How does an antibody grip a surface where acids and bases sit side by side, with only a little hydrocarbon between them? That is the problem at this site on an XRE family transcriptional regulator from Pseudomonadota, where helices and loops mix glutamates and arginines with a methionine and a leucine.

The target sequence is MSQSHLYNELFFTNVLRILGERGMTREQLSELSGVSASLISDLSRGKGNPSLRTMGAIAEALDTALPVLLEATDLGRETLDRLAGDKALTSLPDNYERVTLILTAFEAFVAKKQDEVNRKKLLEISAKKKSSKP

The starting antibody Fv is VH: QVQLVQSGAEVKKPGASVKVSCKAFGYTFKDFFIHWVRQAPGQGLEWVGWIFPRKGKANYAQKFQGRVTMTRDTSISTAYMELSRLRSDDTAVYYCARNGPYESGLGIWGQGTMVTVSS VL: DIQMTQSPSSVSASVGDRVTIACRASESISNSLNWYQQRPGKAPQLLIYAASNLGSGVPSRFSGSGSGTDFTLTINSLQPEDFATYYCQQYKSSPWTFGGGTKLEIK

Co-folded model of the target and the binder:
């Protein structure tokens, strides 16, 4: 049980959600992505082990950034933990986001100081989760 | 409201070309395939092909390969089907259609465009 | 190309009747089958997708079943608005193909 299993499931779940939202068939995705119909069929059944290059081709066909297809958007926490076989690793707790900004040198200095404070808070949150487990 | 509105009826002579338009309203045009389906008078439905507006990629039934071109203009949310070297048996109502969300079938249809090919 | 054969080509029935329309594919299409209704002078309307799922806004008196090569559309307790032509359609492979249609007429 590992993070690799979790991300395979996240990828498949997000691809299937987008196919559903758009009513896109597996044949249509195969035509757009150049990925074989058999691999796409395996994904729709929760099977397959797509390479990074294959996942990229699918992401491009869907006009979706590959990191978005690896996000936990529609699965509840209990489901994520079950798929990971333990507590799923997530990048940030609630109320935190990563952003990319173009700033002046002074603005960047100020932002980095606040970032340091936030990183210390995240470490405290991580330590608290380990110690407060019932 | 999600809808597809097609251009008006056309009368053409054999050998000419026709270009039918299909303007989309009420949804993100780039995200859904547009299918073209025709129906000769008193006959059944026949699939012509699809276009995916985001990429501009089209897929045609082999019967129409070489005579049909599907395009789109995403800036005005409009798909086009052009059929060349028209014959009398191309006389039909031409529909554009798209699937509904979470539906593999064509849930949204244009009103149809009658194309009449006569000498 | 996958040929879709519908039967019967027409059927006469009364309001309140139960009607079953069959569709056969020339090769297995799994559940990749849609059903459409077309009233005279109107565009087709989706009834059933993926063999058995009701389209948006479709009354529950319509149902679809089948898998592989043999499929049915069932209409329970016919209503006056159900007198129309019905088409099956496969989307397993290009080209997408329709059945020849079944005209449902009032008796």
């Amino acid at each position: 049980m590992s993070q690799s299993h979790l991300y395979n499931e996240l990828f498949f779940t997000n691809v299937l959600r987008i196919l559903g939202e758009r009513g896109m068939t597996r044949e249509q995705l195969s035509e757009l992505s150049g990925v074989s119909a058999s691999l796409i069929s395996d994904l729709s059944r929760g099977k397959g082990n797509p390479s990074l290059r294959t996942m990229g081709a699918i992401a491009e066909a869907l006009d979706t950034a590959l990191p978005v297809l690896l996000e936990a958007t529609d699965l509840g926490r209990e489901t994520l933990d079950r798929l990971a076989g333990d507590k799923a690793l997530t990048s940030l707790p609630d109320n935190y986001e990563r952003v990319t900004l173009i700033l002046t040198a002074f603005e960047a200095f100020v932002a980095k100081k606040q970032d340091e404070v936030n990183r210390k808070k995240l470490l405290e949150i991580s330590a608290k989760k380990k110690s407060s487990k019932p | 409201q999600v809808q597809l509105v097609q251009s008006g009826a056309e009368v053409k002579k054999p050998g000419a070309s026709v270009k039918v338009s299909c303007k989309a309203f009420g949804y993100t045009f780039k995200d859904f395939f547009i299918h073209w389906v025709r129906q000769a008078p008193g006959q059944g439905l026949e699939w012509v092909g699809w276009i995916f507006p985001r990429k501009g990629k089209a897929n045609y039934a082999q019967k129409f390969q070489g005579r049909v071109t599907m395009t789109r203009d995403t800036s005005i949310s409009t798909a086009y089907m052009e059929l060349s070297r028209l014959r009398s048996d191309d006389t039909a109502v031409y529909y554009c259609a798209r699937n509904g969300p979470y539906e593999s079938g064509l849930g949204i249809w244009g009103q149809g465009t009658m194309v009449t090919v006569s000498s | 190309d996958i040929q879709m054969t519908q039967s019967p080509s027409s059927v006469s029935a009364s309001v309140g009747d139960r009607v079953t329309i069959a569709c056969r594919a020339s090769e297995s299409i799994s559940n990749s089958l849609n059903w459409y209704q077309q009233r005279p002078g109107k565009a087709p309307q989706l009834l059933i997708y993926a063999a058995s799922n009701l389209g948006s806004g479709v009354p529950s008196r319509f149902s679809g079943s089948g898998s592989g090569t043999d499929f049915t559309l069932t209409i329970n307790s016919l209503q006056p608005e159900d007198f129309a032509t019905y088409y099956c359609q496969q989307y397993k492979s290009s080209p997408w193909t329709f059945g020849g249609g079944t005209k449902l007429e009032i008796k």

All effects on binding described here, like the structures, come from a structure prediction model and not from experiment. Numbering is sequential along each chain. Binder residues are marked heavy or light, and unmarked residues belong to the target. Each variant is built on and compared with the incumbent, the best design so far.

## Two prolines

What happens with heavy P101D in CDR-H3 and light P95S in CDR-L3? The predicted effect is strongly negative. Heavy P101 only grazes G20 and E21, and light P95 has no consistent contact, yet the variant cannot be placed reliably. Either proline may shape its loop, or the aspartate may repel E21. The starting design remains the incumbent.

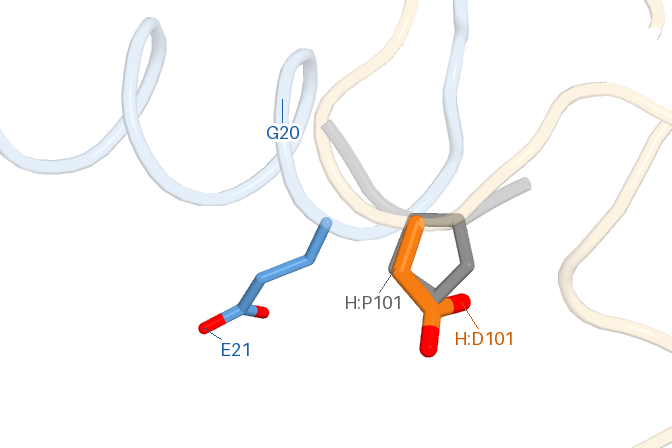
Heavy P101D near G20 and E21, with the old side chain gray, the new one orange and target residues blue. Here and below, any dashes link polar atoms that lie close in one sampled model; some don't hold up in repeat predictions, and the text doesn't count them.

## Smaller side chains in CDR-H2

How do heavy F52G and heavy K57S fare? The modelled interface holds about level, and neither is kept. The ring's packing against L32 disappears, and serine replaces the lysine's packing against E31 and L32 with hydrogen bonds to E31. The binder also sits differently, so this says little about the ring's value in the original arrangement.

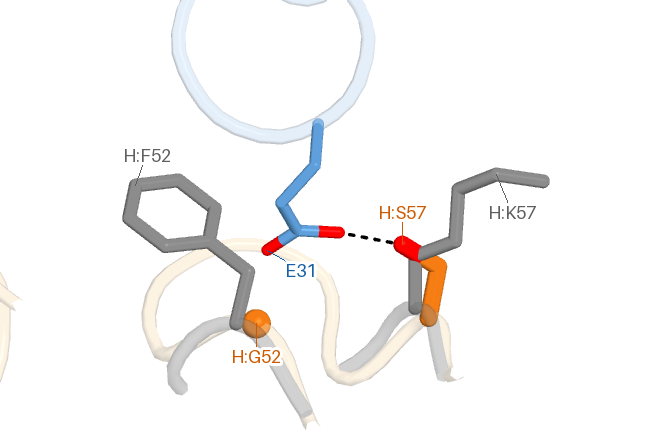
Heavy K57S and F52G near E31, with the old binder laid onto the new pose.

## Two aromatic rings

What about heavy F33I in CDR-H1 with heavy Y102N in CDR-H3? The predicted effect is roughly neutral, so the incumbent stays. Phenylalanine touches M24, Q28 and L32, whereas isoleucine reaches only Q28. Asparagine keeps contact with G20 but loses E21 and the backbone hydrogen bond to G20. Heavy W50 now meets L32, perhaps compensating.

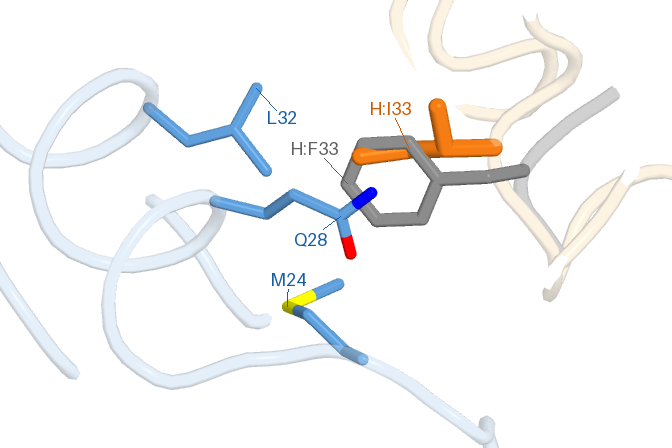
Heavy F33I beside M24, Q28 and L32.

## Positive charges on the light chain

What follows from light S32R in CDR-L1 and light S94K in CDR-L3? The modelled interface improves, making this variant the incumbent. Lysine retains the serine's backbone hydrogen bond to E27, lies against E27 and E31, and forms a salt bridge with E31. Arginine, at a previously unengaged position, approaches the like-charged R26. The lysine's charge pairing is the likelier cause, though neither edit is tested alone.

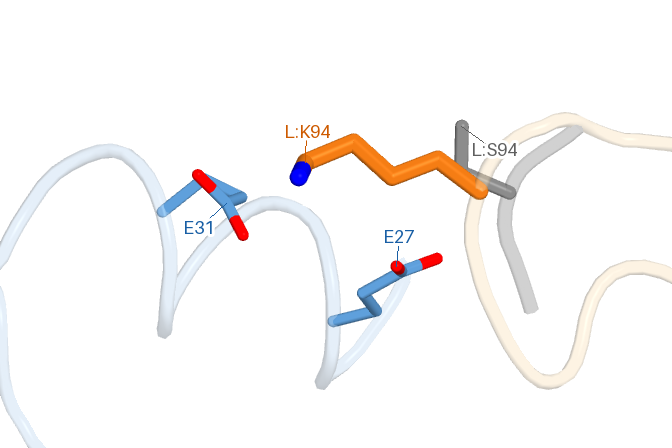
Light S94K beside E27 and E31.

## Tryptophan and arginine

How does the site take the bulkier heavy F52W and light K94R? The modelled interface deteriorates sharply, and both are dropped. Heavy F52 rests against M24 and L32 and light K94 pairs with E31, but their replacements yield no dependable pose. Either larger group may fit poorly.

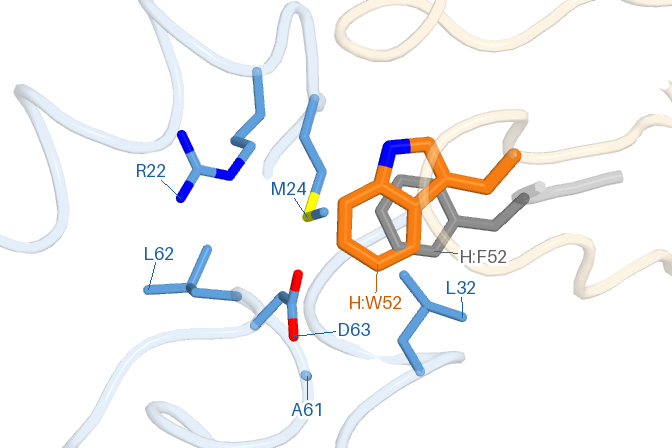
Heavy F52W among R22, M24, L32, A61, L62 and D63.

## An acid and a base

And if light K94R accompanies heavy P101D? The predicted effect is negative, leaving the incumbent in place. The placement is too uncertain to show what replaces the lysine's salt bridge or the proline's glancing contact with G20 and E21. Each edit has now appeared in two losing pairs, which casts suspicion on both without isolating either.

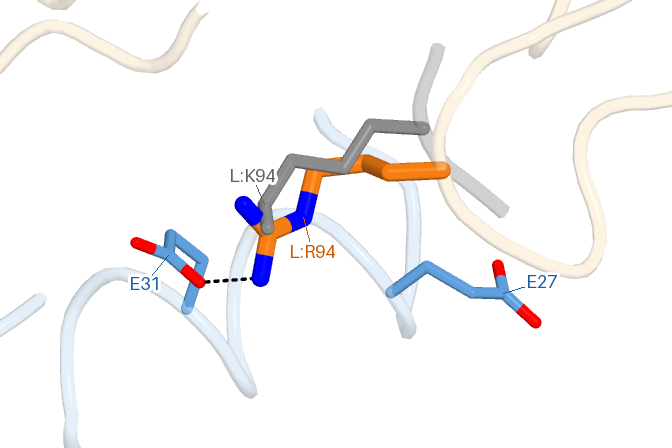
Light K94R beside E27 and E31.

## Arginine and threonine

What comes of heavy F33R with heavy F52T? A large negative effect is predicted, and neither carries forward. Both phenylalanines cover M24 and L32 in the incumbent, while the variant finds no convincing position. Polar replacements probably suit this nonpolar patch poorly.

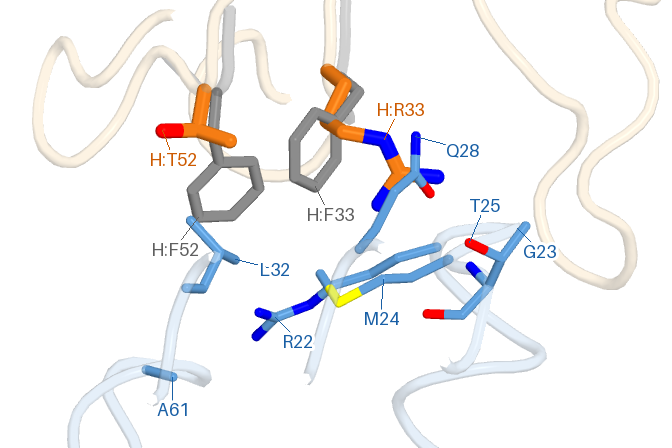
Heavy F33R and F52T around M24, Q28 and L32, with the variant laid onto the earlier pose.

## A pair of aspartates

What if the same positions turn acidic, through heavy F33D and heavy F52D? Here too the modelled interface deteriorates greatly, and the incumbent stands. No reliable arrangement replaces the rings' packing against M24 and L32. Carboxylates are costly to strip of water, and these nonpolar partners presumably offer little in return.

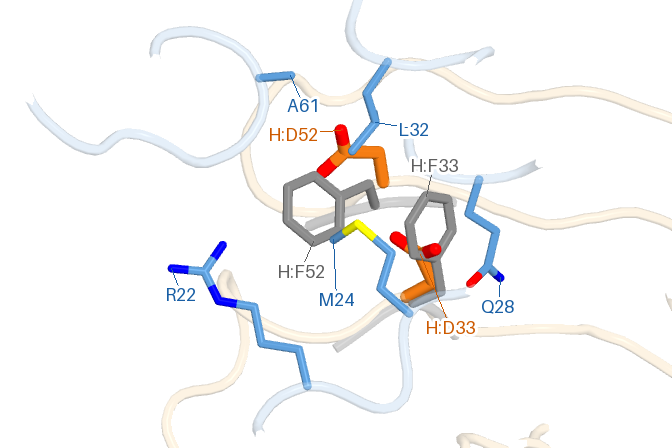
Heavy F33D and F52D around M24, Q28 and L32, with the variant laid onto the earlier pose.

## An earlier pair in a new setting

How do heavy F33I and heavy Y102N behave alongside the edited light chain? Again the predicted effect is about neutral, and they are set aside. Isoleucine holds M24 and Q28 while heavy W50 picks up L32. Asparagine loses the tyrosine's packing against G20 and E21 but preserves the backbone hydrogen bond to G20, which needs no ring.

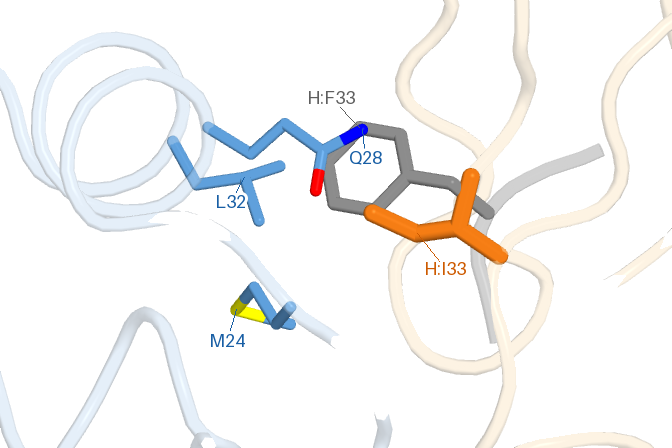
Heavy F33I beside M24, Q28 and L32.

## Alanine and tyrosine

Where do heavy F33A and heavy F52Y lead? The modelled interface is about as good as before, so the incumbent remains. Alanine gives up the ring's packing and merely brushes Q28. Tyrosine keeps M24 and L32 and adds a hydrogen bond to R22, while heavy W50 again reaches L32. Gains and losses may cancel.

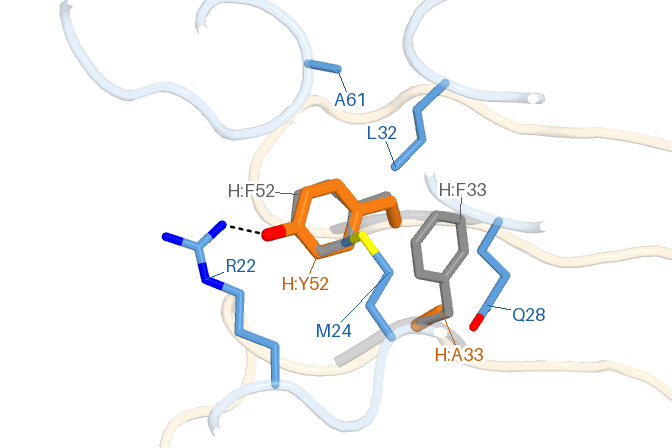
Heavy F52Y and F33A near R22, M24, Q28 and L32, with the old binder laid onto the new pose.

## Positive charges on the heavy chain

What do heavy F33R and, in CDR-H3, heavy E103K do? Their predicted effect is strongly negative, and both are discarded. Heavy E103 only skims G23, whereas heavy F33 contacts M24, Q28 and L32. The variant has no trustworthy pose. Charge at heavy position 33 is again suspect, although the charge reversal may contribute.

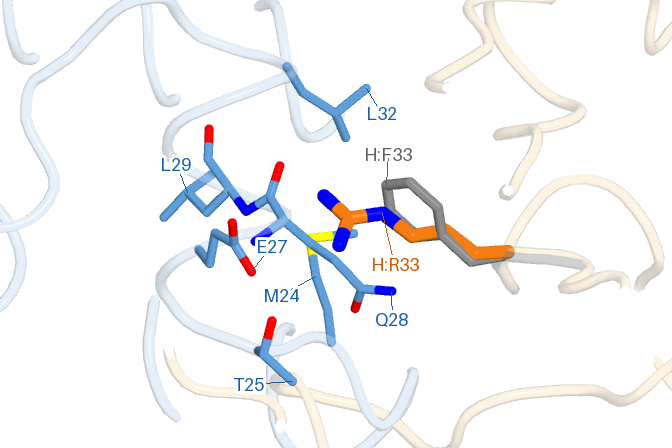
Heavy F33R near M24, Q28 and L32, with the variant laid onto the earlier pose.

## Moving a charge within CDR-H2

What results from heavy K55N with heavy N59R? The modelled interface deteriorates, so neither is retained. Heavy position 55 trades faint contact with E60 and A61 for faint contact with L32. Arginine turns a marginal contact with E31 into a salt bridge, but hydrogen bonds from heavy K57 to E31 and light K94 to E27 vanish. Another base at E31 may disturb its existing partners.

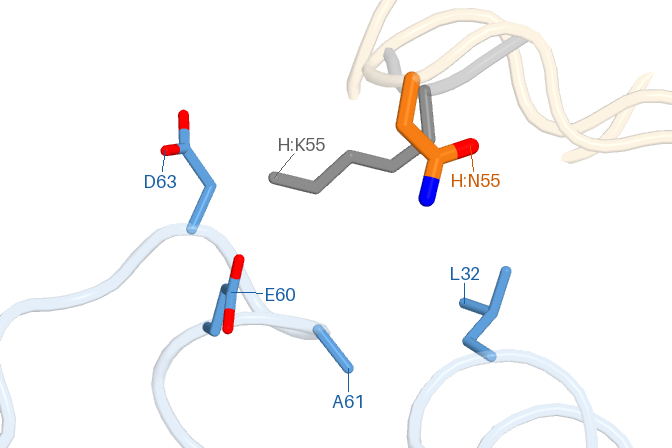
Heavy K55N near L32, E60, A61 and D63.

## The CDR-H3 backbone

How about heavy G100D with heavy L106P? The predicted effect is positive, and this variant becomes the incumbent. Direct contacts do not explain it: before and after, heavy position 100 just grazes G23 and heavy position 106 has no stable partner. Elsewhere, heavy P101 settles against E21, while heavy H35 loses a hydrogen bond to Q28 and light W96 leaves T25. Removing glycine and adding proline may restrain the loop in a useful shape.

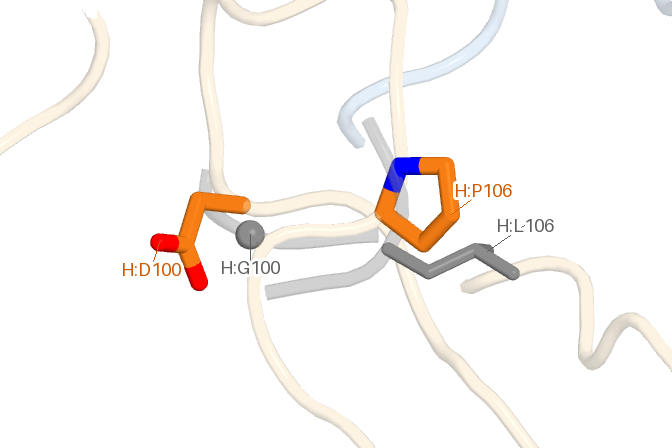
Heavy G100D and L106P, with no target residue close enough to be drawn.

## Tyrosine and arginine in CDR-H2

What does heavy F52Y bring when paired with heavy K55R? The modelled interface improves, and both edits join the incumbent. Tyrosine preserves the packing against M24 and L32 and adds a hydrogen bond to R22. Arginine lies against L32, giving up the lysine's contact with A61 and hydrogen bond to the E60 backbone. Either edit, or both, could supply the gain.

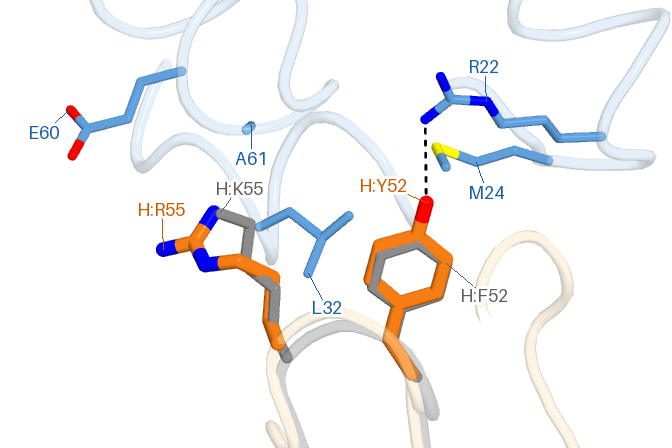
Heavy F52Y and K55R among R22, M24, L32, E60 and A61.

## Glutamine and serine in CDR-H3

What is the effect of heavy D100Q with heavy Y102S? It is predicted to be strongly negative, and the incumbent stays. Glutamine grazes G23 as aspartate does. Serine keeps the backbone hydrogen bond to G20 but loses the packing against G20 and E21. Asparagine has shed that packing without evident cost, so wider changes may matter: heavy P101 leaves E21, and light R32 loses a salt bridge it now makes with E27 in the incumbent.

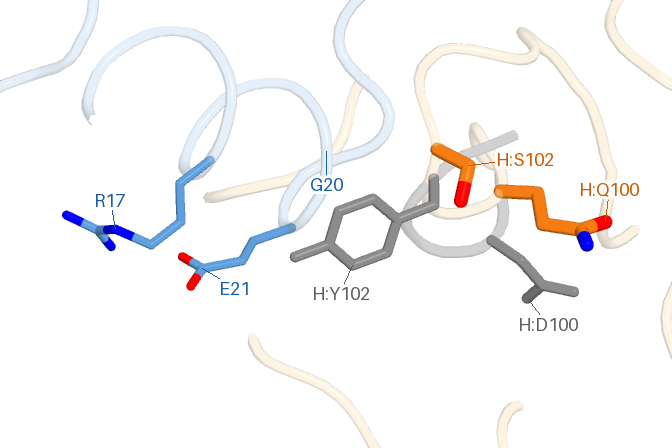
Heavy Y102S and D100Q near R17, G20 and E21.

## Across CDR-H1 and CDR-H3

How does heavy F33R fare with heavy Y102T? The modelled interface deteriorates severely, and neither is adopted. The edits remove one ring from M24, Q28 and L32 and another from G20 and E21, leaving no credible pose. Every variant with a charge at heavy position 33 has fared badly, though always with a second edit.

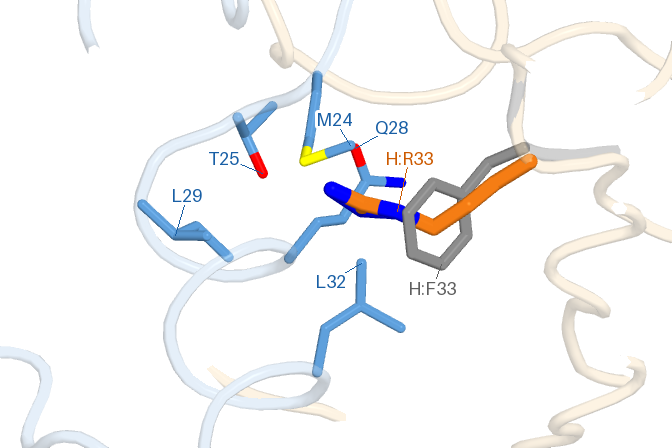
Heavy F33R near M24, Q28 and L32, with the variant laid onto the earlier pose.

## A longer acid and a shorter side chain

What changes with heavy D100E and, in CDR-L3, light Y91S? The predicted effect is close to neutral, so the incumbent holds. Glutamate, like aspartate, only skims G23. Serine gives up the tyrosine's packing against T25 and scarcely reaches E27. Heavy H35 regains its hydrogen bond to Q28, possibly offsetting the loss.

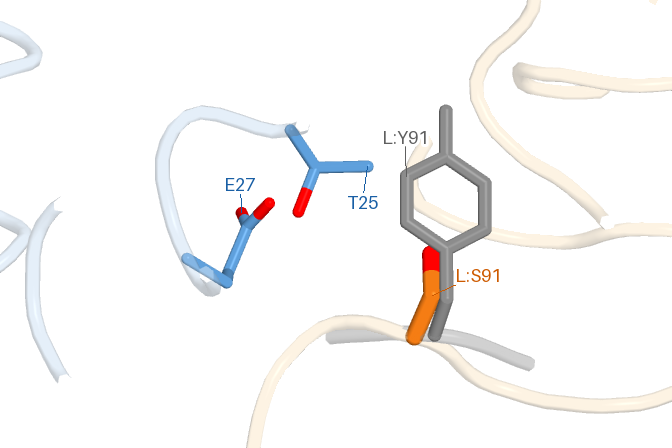
Light Y91S beside T25 and E27.

## What this target wants

The best design overall carries light S32R and S94K with heavy F52Y, K55R, G100D and L106P. Its modelled interface improves greatly on the start, though confidence in that interface is only moderate.

Its sequence is VH: QVQLVQSGAEVKKPGASVKVSCKAFGYTFKDFFIHWVRQAPGQGLEWVGWIYPRRGKANYAQKFQGRVTMTRDTSISTAYMELSRLRSDDTAVYYCARNDPYESGPGIWGQGTMVTVSS VL: DIQMTQSPSSVSASVGDRVTIACRASESISNRLNWYQQRPGKAPQLLIYAASNLGSGVPSRFSGSGSGTDFTLTINSLQPEDFATYYCQQYKSKPWTFGGGTKLEIK

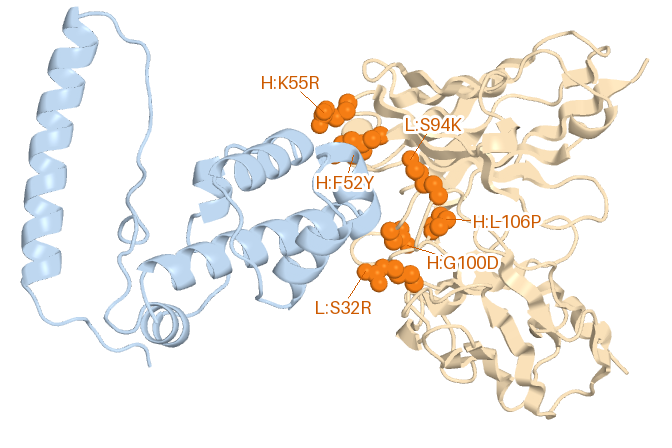
The final complex, with the target pale blue, the binder pale orange and side chains that differ from the start as orange spheres.

The predictions favor uncharged cover over M24, Q28 and L32, supplied by heavy F33, W50 and Y52, with the tyrosine also bonding to R22. Around it they favor bases facing the target's acids: light K94 at E31, light R32 at E27 and heavy R54 at D63. Heavy R55 adds contact with L32. In CDR-H3, they favor heavy D100 and P106 together, with heavy P101 and Y102 lying along G20 and E21.

Smaller nonpolar residues at heavy position 33 and serine at light position 91 appear tolerable in the pairs tried. The clearest thing to avoid is a charge at heavy position 33. With less certainty, since the edits come in pairs, the predictions also disfavor heavy P101D, light K94R, another base at heavy position 59, serine or threonine at heavy position 102, and tryptophan, threonine or aspartate at heavy position 52.